Mutational analysis of an antibody Fv designed against mitochondrial glutaredoxin-2

Target, vertebrate mitochondrial glutaredoxin-2: MGNALWTRPPDTAEGEYVRDTVASNCVVIFSKTACPYCTMAKRAFDEIGARYLAVELDRRADGRALQQALALATGARTVPQVFVNGRCIGGGTETQRLSQQGRLAALVAKCRLPDAGTANAEAAGAER

Starting Fv: VH: EVKLQQSGAELARPGTSVKLSCKASGYTSTGDSIQWIKQRPGQGLEWIGAVSLDTGYSRFSQKFKGKATLTADKSSSTAYMQLSSLSSEDSAVYFCARLLWSIEFFLDLGMDYWGQGTSVTVSA VL: DIVMTQSQKFMSTSIGDRVSITCKASQNIGNRLAWYQQKPGQSPKLLIYSADTRHTGVPDRFIGSESGTDFTLTISNMQSEDLADYFCQQLLTSLLAFGAGTKLELK

Structure prediction before any mutation:
């Protein structure tokens, strides 16, 4: 993304949700349900059999505030915003490129969280 | 160099309040939060809560909701903790601390800088 | 809430011994665990973060390890300056929690 300097999510309720969610899950996709690039990111993880947590910002009352908290932390105002092992890897296009390069599976394999590694395909498909 | 300087010892009567301070220097990062920890004599560490130096946002362990109030003064980089309705169970050393943040892993790692502690004694 | 349990409040040891202090999390926290050392009259000092990584300046005789929800701080070749209280802390969630502590004492 443009300014690639990451910072800790803001010390607000929304920032703490982002921090806790990213810390607790190997793969997190901040998403909106009708977004084609969000679908692209989800499909990239489906193809490698990895589980992910999708946070659907358009389904939440606090979705706008969460998106603002993400923007302060990552510098990106759009969805998807994809995190693997606590690191923002970008949006749908960046995720797809990593998958096509065979690098996405390697990133997931380095996770040291409870749902890390190569999750089975049915678990990944169930987390829409 | 990061420093956390805490206010001096407090002697208080039951039923009153005290306000402790923790001044942070040596860093200017937006979003820094100050953690507060209680330790009774001969006992372990209890996390009380945290307050943002930038926003004033605070969060607490359930045990300390209603007992502690956390505030911050951004211009002086100082966090405050007020303890209300004091009793002998509030007699303790209170520490402030900073969380170590990893930009590489987007994670809090541990409390790497601690204040020297403030002793609060509530006379029975 | 995540509860961290240090089942041994006291451990007796001798200089030169290998000592292991344990801590159990009430749920899977991954490697989101820190260890602290506290000497009498002093503030706690960060020893280990991410379950197994030594903080700067910590001697290599301090070794952190994990198995599931069980975490261990091992001191190889215990020294007199290692007599202290040791605390674990979970950092998976923003509602941080410490274990109750383990005090190392000489036999």
């Amino acid at each position: 993304m443009g300014n690639a300097l990451w910072t800790r999510p803001p010390d607000t309720a929304e920032g703490e949700y982002v921090r806790d969610t990213v810390a607790s899950n190997c793969v997190v996709i901040f998403s909106k349900t009708a977004c084609p690039y969000c679908t692209m990111a989800k499909r990239a993880f489906d193809e490698i059999g990895a589980r992910y947590l999708a946070v659907e910002l358009d389904r939440r009352a606090d979705g706008r505030a969460l998106q603002q908290a993400l923007a302060l932390a990552t510098g990106a105002r759009t969805v998807p915003q994809v995190f693997v092992n606590g690191r923002c890897i970008g949006g749908g296009t960046e995720t797809q490129r990593l998958s096509q390069q065979g690098r996405l599976a390697a990133l997931v394999a380095k996770c040291r969280l409870p749902d890390a590694g190569t999750a089975n395909a049915e678990a990944a498909g169930a987390e829409r | 160099e990061v420093k956390l300087q805490q206010s001096g010892a407090e002697l208080a009567r039951p039923g009153t309040s005290v306000k402790l301070s923790c001044k942070a220097s040596g860093y200017t990062s937006t979003g820094d939060s100050i953690q507060w920890i209680k330790q009774r004599p001969g006992q372990g560490l209890e996390w009380i809560g945290a307050v943002s130096l930038d926003t004033g946002y605070s969060r607490f362990s359930q045990k300390f909701k209603g007992k502690a109030t956390l505030t911050a003064d951004k211009s002086s980089s100082t966090a405050y903790m007020q303890l209300s309705s004091l009793s002998s169970e509030d007699s303790a050393v209170y520490f402030c601390a900073r969380l170590l943040w990893s930009i590489e892993f987007f994670l809090d790692l541990g409390m790497d800088y601690w204040g020297q502690g403030t002793s609060v004694t509530v006379s029975a | 809430d995540i509860v961290m349990t240090q089942s041994q409040k006291f451990m007796s040891t001798s200089i030169g011994d290998r000592v292991s202090i344990t801590c159990k999390a009430s749920q899977n926290i991954g490697n989101r665990l820190a260890w602290y050392q506290q000497k009498p009259g002093q503030s706690p000092k960060l020893l280990i973060y991410s379950a197994d990584t030594r903080h700067t300046g910590v001697p290599d005789r301090f070794i952190g390890s994990e198995s599931g929800t069980d975490f261990t701080l091992t001191i190889s070749n215990m020294q007199s300056e290692d007599l202290a209280d040791y605390f674990c802390q979970q950092l998976l969630t923003s509602l941080l929690a410490f274990g109750a502590g383990t005090k190392l004492e000489l036999k």

The prefixes H: and L: mark the binder's heavy and light chains, and unprefixed residues belong to the target. Numbering is sequential along each chain and follows no antibody scheme. All structures and binding effects reported here were predicted, not measured.

The site comprised an N-terminal loop (W6 to T12), an adjoining helix (A13 to S24), a patch around F83 and G86, and a loop from R112 to P114. In the starting model, CDR-H2 lay against D11 to E16, and CDR-H3 reached from the N-terminal loop to F83. CDR-L3 met the helix, and CDR-L1 faced R112 to P114. Each step mutated the template, meaning the best design up to that point.

Step 1. With L:R32W, predicted binding went down sharply. The CDR-L1 arginine had rested against L113, whereas the tryptophan variant could not be placed on the target with confidence. A rigid indole may not fit where a flexible, charged side chain did, although no reliable model was available to show this.

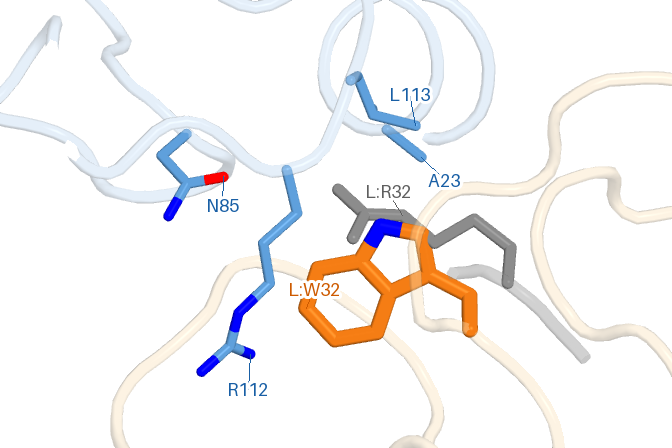
L:R32W beside A23, N85, R112 and L113, with the old side chain in gray, the new one in orange and target residues in blue. In every panel, a dashed line is a polar contact in that particular model; the discussion ignores those that don't recur across predictions.

Step 2. In predicted binding, the L:G30F + L:L91F + L:L92G variant was severely impaired. L:G30 had only grazed R112 and P114. In CDR-L3, L:L91 and L:L92 had hydrogen-bonded to R19 through their backbones, and L:L92 had also packed against S24. No dependable complex emerged for the variant. Added bulk or altered loop flexibility could have been responsible, but the three mutations could not be separated.

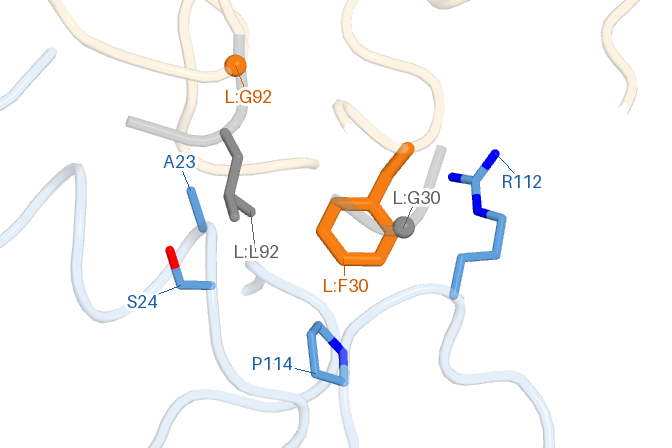
L:G30F and L:L92G with A23, S24, R112 and P114.

Step 3. For H:R59S, computed binding to the target was about steady, and the template was retained. The CDR-H2 arginine had formed a salt bridge with E16 but also sat near the positive charge of R8. Serine hardly reached E16. Elsewhere, hydrogen bonds appeared from H:S52 to D11, H:Y57 to E16 and H:F106 to G86, while R19 lost its bonds with H:D108, L:L91 and L:L92. These gains and losses plausibly cancelled.

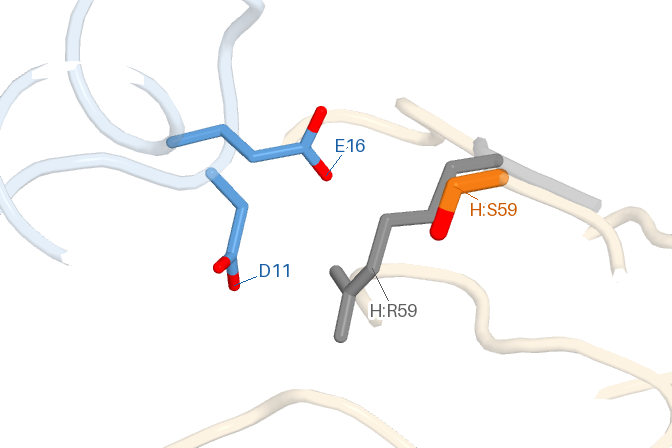
H:R59S with D11 and E16.

Step 4. H:S58T yielded a binder predicted to be tighter, and it became the template. Neither residue at this CDR-H2 position made lasting contact with the target. However, H:S33 gained a hydrogen bond to D11, the neighbouring H:Y57 gained one to E16, and the backbones of H:F106 and G86 paired, while H:I103 lost its packing on W6. The effect was presumably indirect, with the β-branched threonine perhaps steadying the loop.

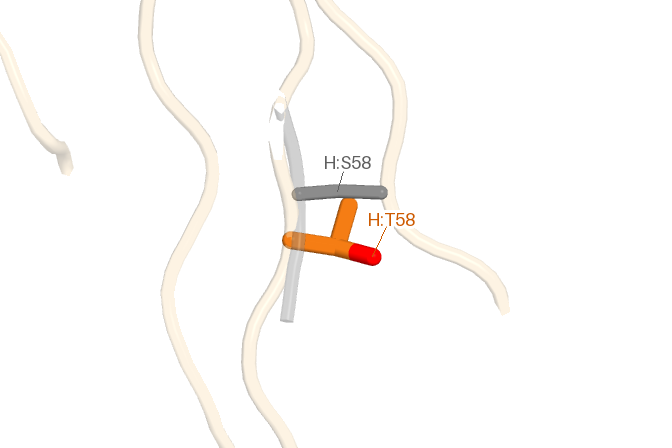
H:S58T, with no target residue near enough to be drawn.

Step 5. Versus the template, L:L92I was predicted to bind far better and was carried forward. Leucine had contacted S24 and offered a backbone hydrogen bond to R19. Isoleucine lacked that bond but packed against A23, S24 and P114, spanning the end of the helix and the nearby loop. Branching closer to the backbone probably suited this compact surface. H:R59 also moved away from R8, and the gain came despite lost contacts from H:F106 to V22 and from L:R32 to A23.

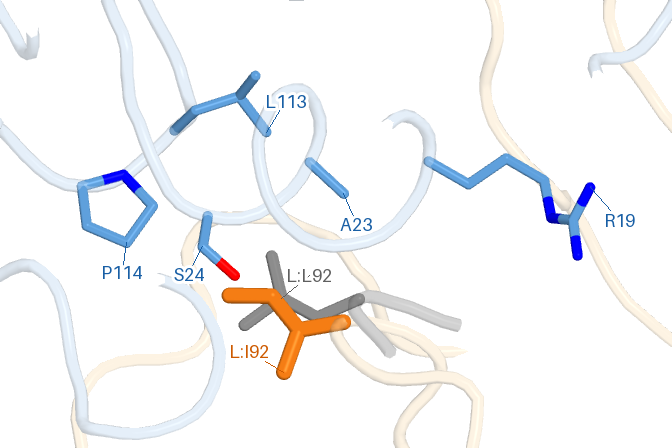
L:L92I with R19, A23, S24, L113 and P114.

Step 6. With H:E104D, modelled binding stayed roughly where it was, and the mutation was not kept. The CDR-H3 glutamate had formed a salt bridge with R87, while the shorter aspartate hydrogen-bonded to that residue through its backbone. The salt bridge therefore appeared to be replaceable.

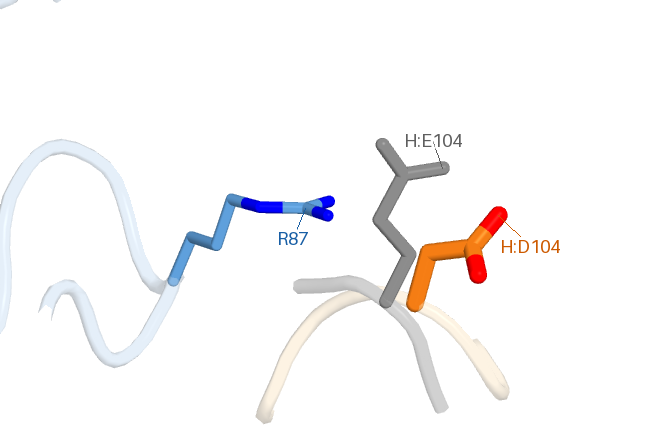
H:E104D with R87.

Step 7. In predicted binding, the L:I92Y variant was greatly impaired. Tyrosine still touched S24 and P114 and added hydrogen bonds with S24, but it lost the isoleucine's packing on A23. In the heavy chain, H:S33 and H:S52 lost their hydrogen bonds to D11 and H:L107 left G86, although H:I103 picked up target residue L5. The large ring may have shifted the whole Fv, at a cost that new local bonds did not repay.

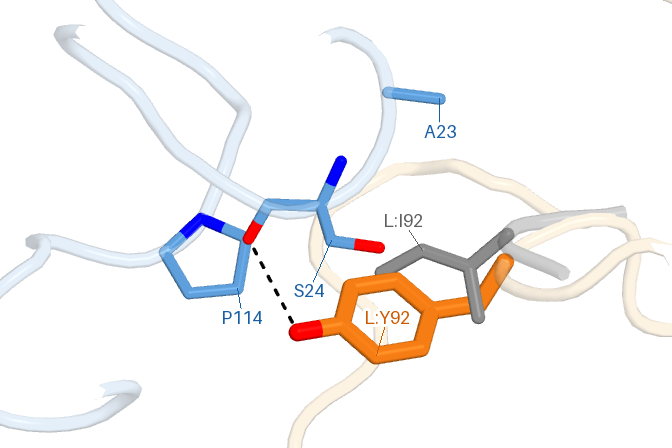
L:I92Y with A23, S24 and P114.

Step 8. For H:Y57L, expected binding was much lower. The tyrosine had lain across D11, T12, A13 and E16 and hydrogen-bonded to E16, whereas leucine reached only D11. H:S52 and H:T55 also lost their hydrogen bonds to D11, and H:R59 again approached R8. A broad ring with a polar tip seemed to suit this acidic surface and to support the surrounding CDR-H2 contacts.

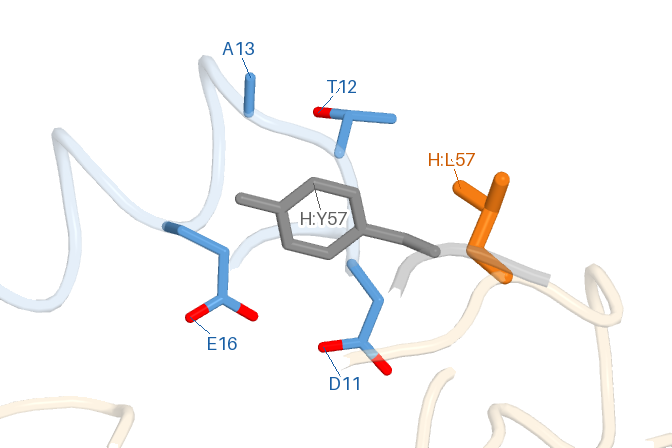
H:Y57L with D11, T12, A13 and E16.

Step 9. H:I103F + H:E104M + H:F106L yielded a binder predicted to be looser. In CDR-H3, H:F103 packed on target residue L5, where isoleucine had merely brushed W6. The uncharged H:M104 gave up the R87 salt bridge. H:L106 kept W6 and F83 but lost the phenylalanine's contacts with A73 and T74, and the bond from H:S33 to D11 also disappeared. The decline could not be assigned to any one mutation.

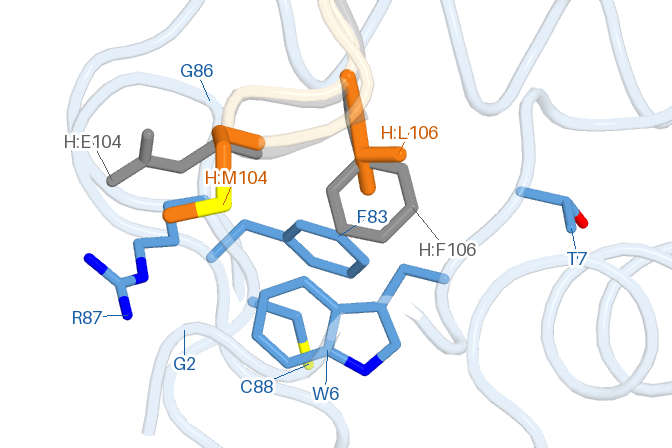
H:F106L and H:E104M with target residues including W6, F83, G86 and R87.

Step 10. Versus the template, H:W101L was computed to bind about equally well and was not adopted. The CDR-H3 tryptophan had covered T7, R8 and P9. Leucine touched only R8, and H:S33 lost its hydrogen bond to D11. The extra surface covered by the indole apparently contributed little on balance.

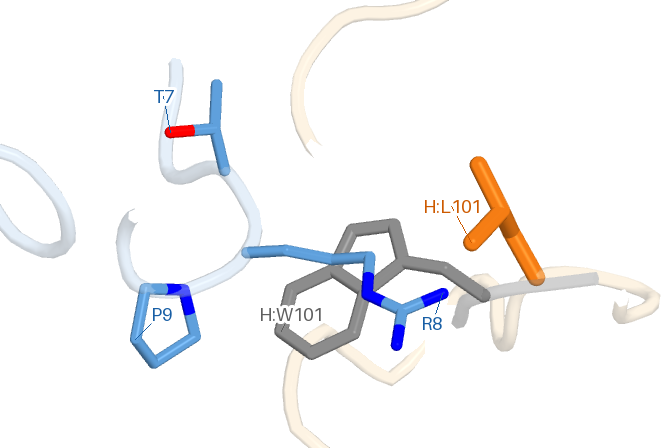
H:W101L with T7, R8 and P9.

Step 11. With H:F105Y, predicted binding held about level, so the template stood. Both CDR-H3 rings packed against G86 and R87. The added hydroxyl found no bonding partner on the target, consistent with a position that tolerated it without benefiting from it.

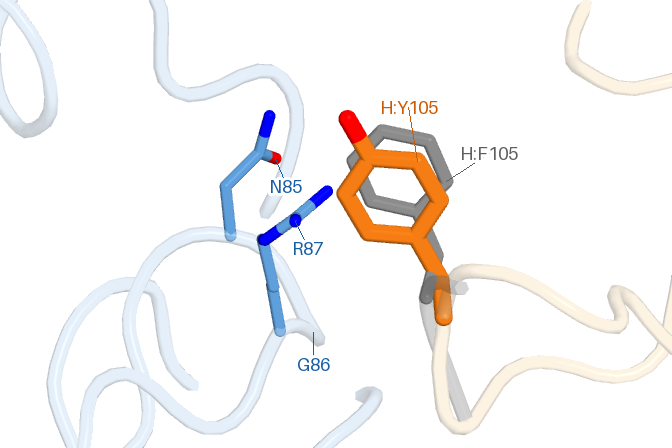
H:F105Y with N85, G86 and R87.

Step 12. In modelled binding, the H:W101Y + H:E104D + H:F106L variant was essentially unchanged, and it was set aside. Of the tryptophan's partners, H:Y101 retained only R8. H:D104 scarcely touched R87, and H:L106 kept F83 while losing W6, A73 and T74. These reduced contacts did not explain the even result. It did suggest that H:F106L alone need not account for the decline in step 9.

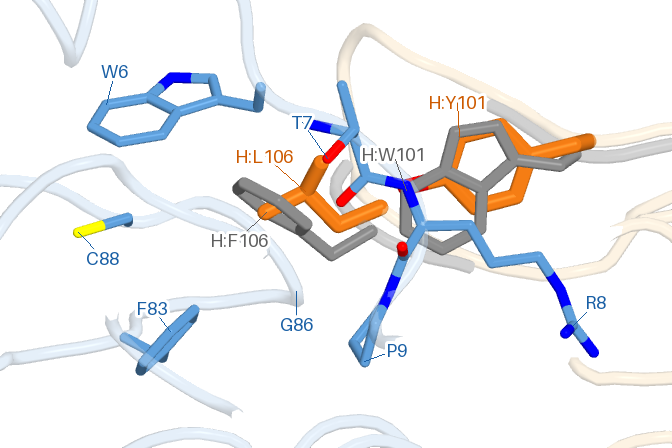
H:F106L and H:W101Y with target residues including W6, R8, P9 and F83.

Step 13. For L:N31S, predicted binding was far lower. The CDR-L1 asparagine had packed against R112, and their backbones had shared a hydrogen bond. Serine made only glancing contact. L:I92 also lost A23 and P114, H:S52 lost its bond to D11, and H:R59 moved near R8. New hydrogen bonds from L:R32 to A23 and N85 did not compensate. The larger amide side chain probably helped hold CDR-L1 in register with the R112 loop.

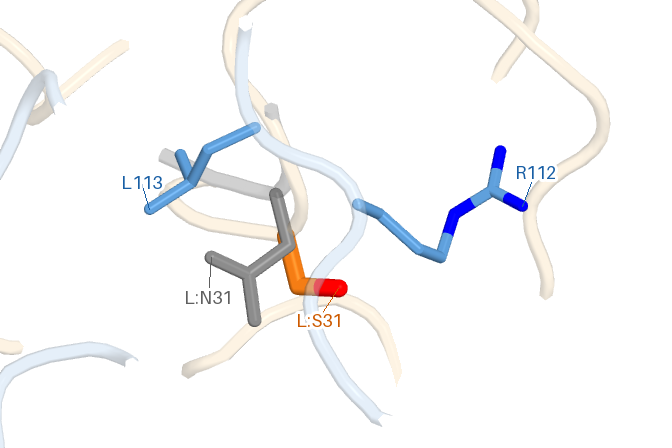
L:N31S with R112 and L113.

Step 14. H:W101Y + H:D108N + L:L33V yielded a binder expected to be tighter, which became the template. H:Y101 packed on R8, P9 and R19, exchanging the tryptophan's T7 contact for one with the helix. H:N108 only skimmed R8, with which aspartate had formed a salt bridge, and neither residue at light-chain position 33 engaged the target consistently. H:I103 gained packing on T7, while H:S33 lost its bond to D11. Because H:W101Y had also appeared in the neutral step 12, the gain could be credited only to the combination.

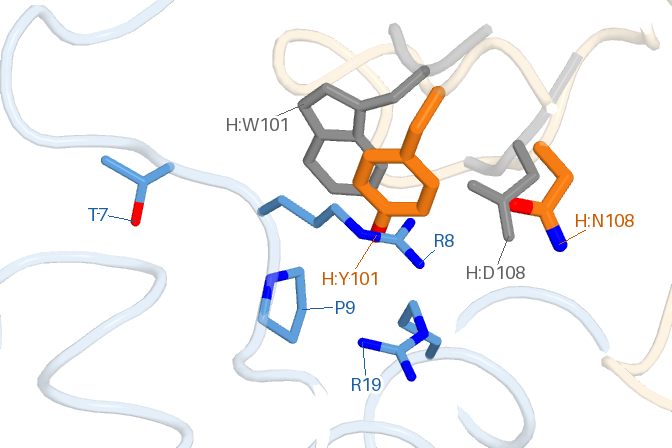
H:W101Y and H:D108N with T7, R8, P9 and R19.

Step 15. Versus the template, H:Y57S was predicted to bind worse. Serine made only marginal contact with D11, forfeiting the tyrosine's packing from D11 to E16 and its hydrogen bond to E16. H:T55 lost its packing on D11, although H:R59 gained some on E16. Together with step 8, this suggested that neither a small hydroxyl side chain nor an aliphatic one could replace the phenol.

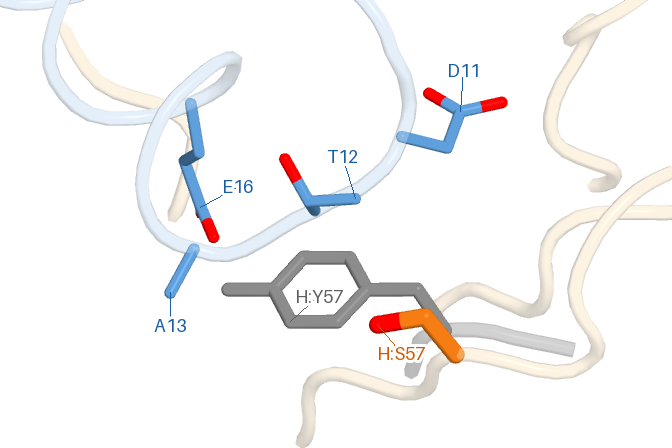
H:Y57S with D11, T12, A13 and E16.

The best design overall was that of step 14, carrying H:S58T + H:W101Y + H:D108N + L:L33V + L:L92I. It was predicted to bind far better than the starting Fv, and its interface was modelled with confidence.

Final Fv: VH: EVKLQQSGAELARPGTSVKLSCKASGYTSTGDSIQWIKQRPGQGLEWIGAVSLDTGYTRFSQKFKGKATLTADKSSSTAYMQLSSLSSEDSAVYFCARLLYSIEFFLNLGMDYWGQGTSVTVSA VL: DIVMTQSQKFMSTSIGDRVSITCKASQNIGNRVAWYQQKPGQSPKLLIYSADTRHTGVPDRFIGSESGTDFTLTISNMQSEDLADYFCQQLITSLLAFGAGTKLELK

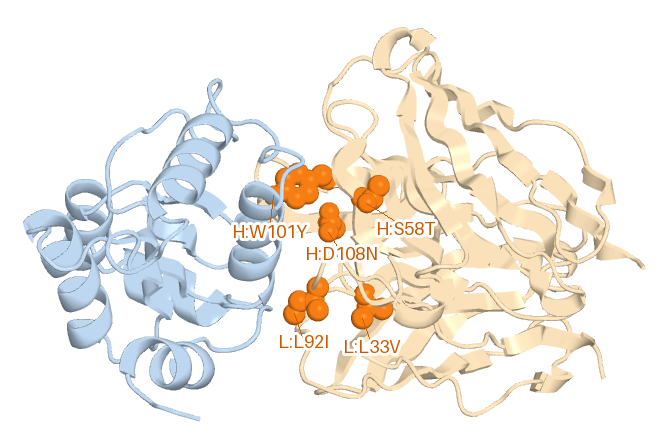
The final complex, with the target in pale blue, the binder in pale orange and side chains that differ from the start as orange spheres.

For this target, the predictions favored a compact, β-branched hydrophobic residue at L:I92 against A23, S24 and P114, an asparagine at L:N31 against R112, and a flexible arginine at L:R32 beside L113. In the heavy chain they favored the phenol of H:Y57 across D11 to E16, supported by the hydroxyls of H:S52 and H:T55 at D11 and by threonine at H:T58. The final model also paired acidic residues with target arginines (H:D32 with R8, H:E104 with R87, and L:D52 and L:E66 with R112), although the bridge to R87 proved replaceable. CDR-H3 was more permissive, accepting leucine or tyrosine at position 101 and either phenylalanine or tyrosine at 105. The predictions argued against bulky aromatics at light-chain positions 32 and 92, and against shrinking L:N31 or H:Y57.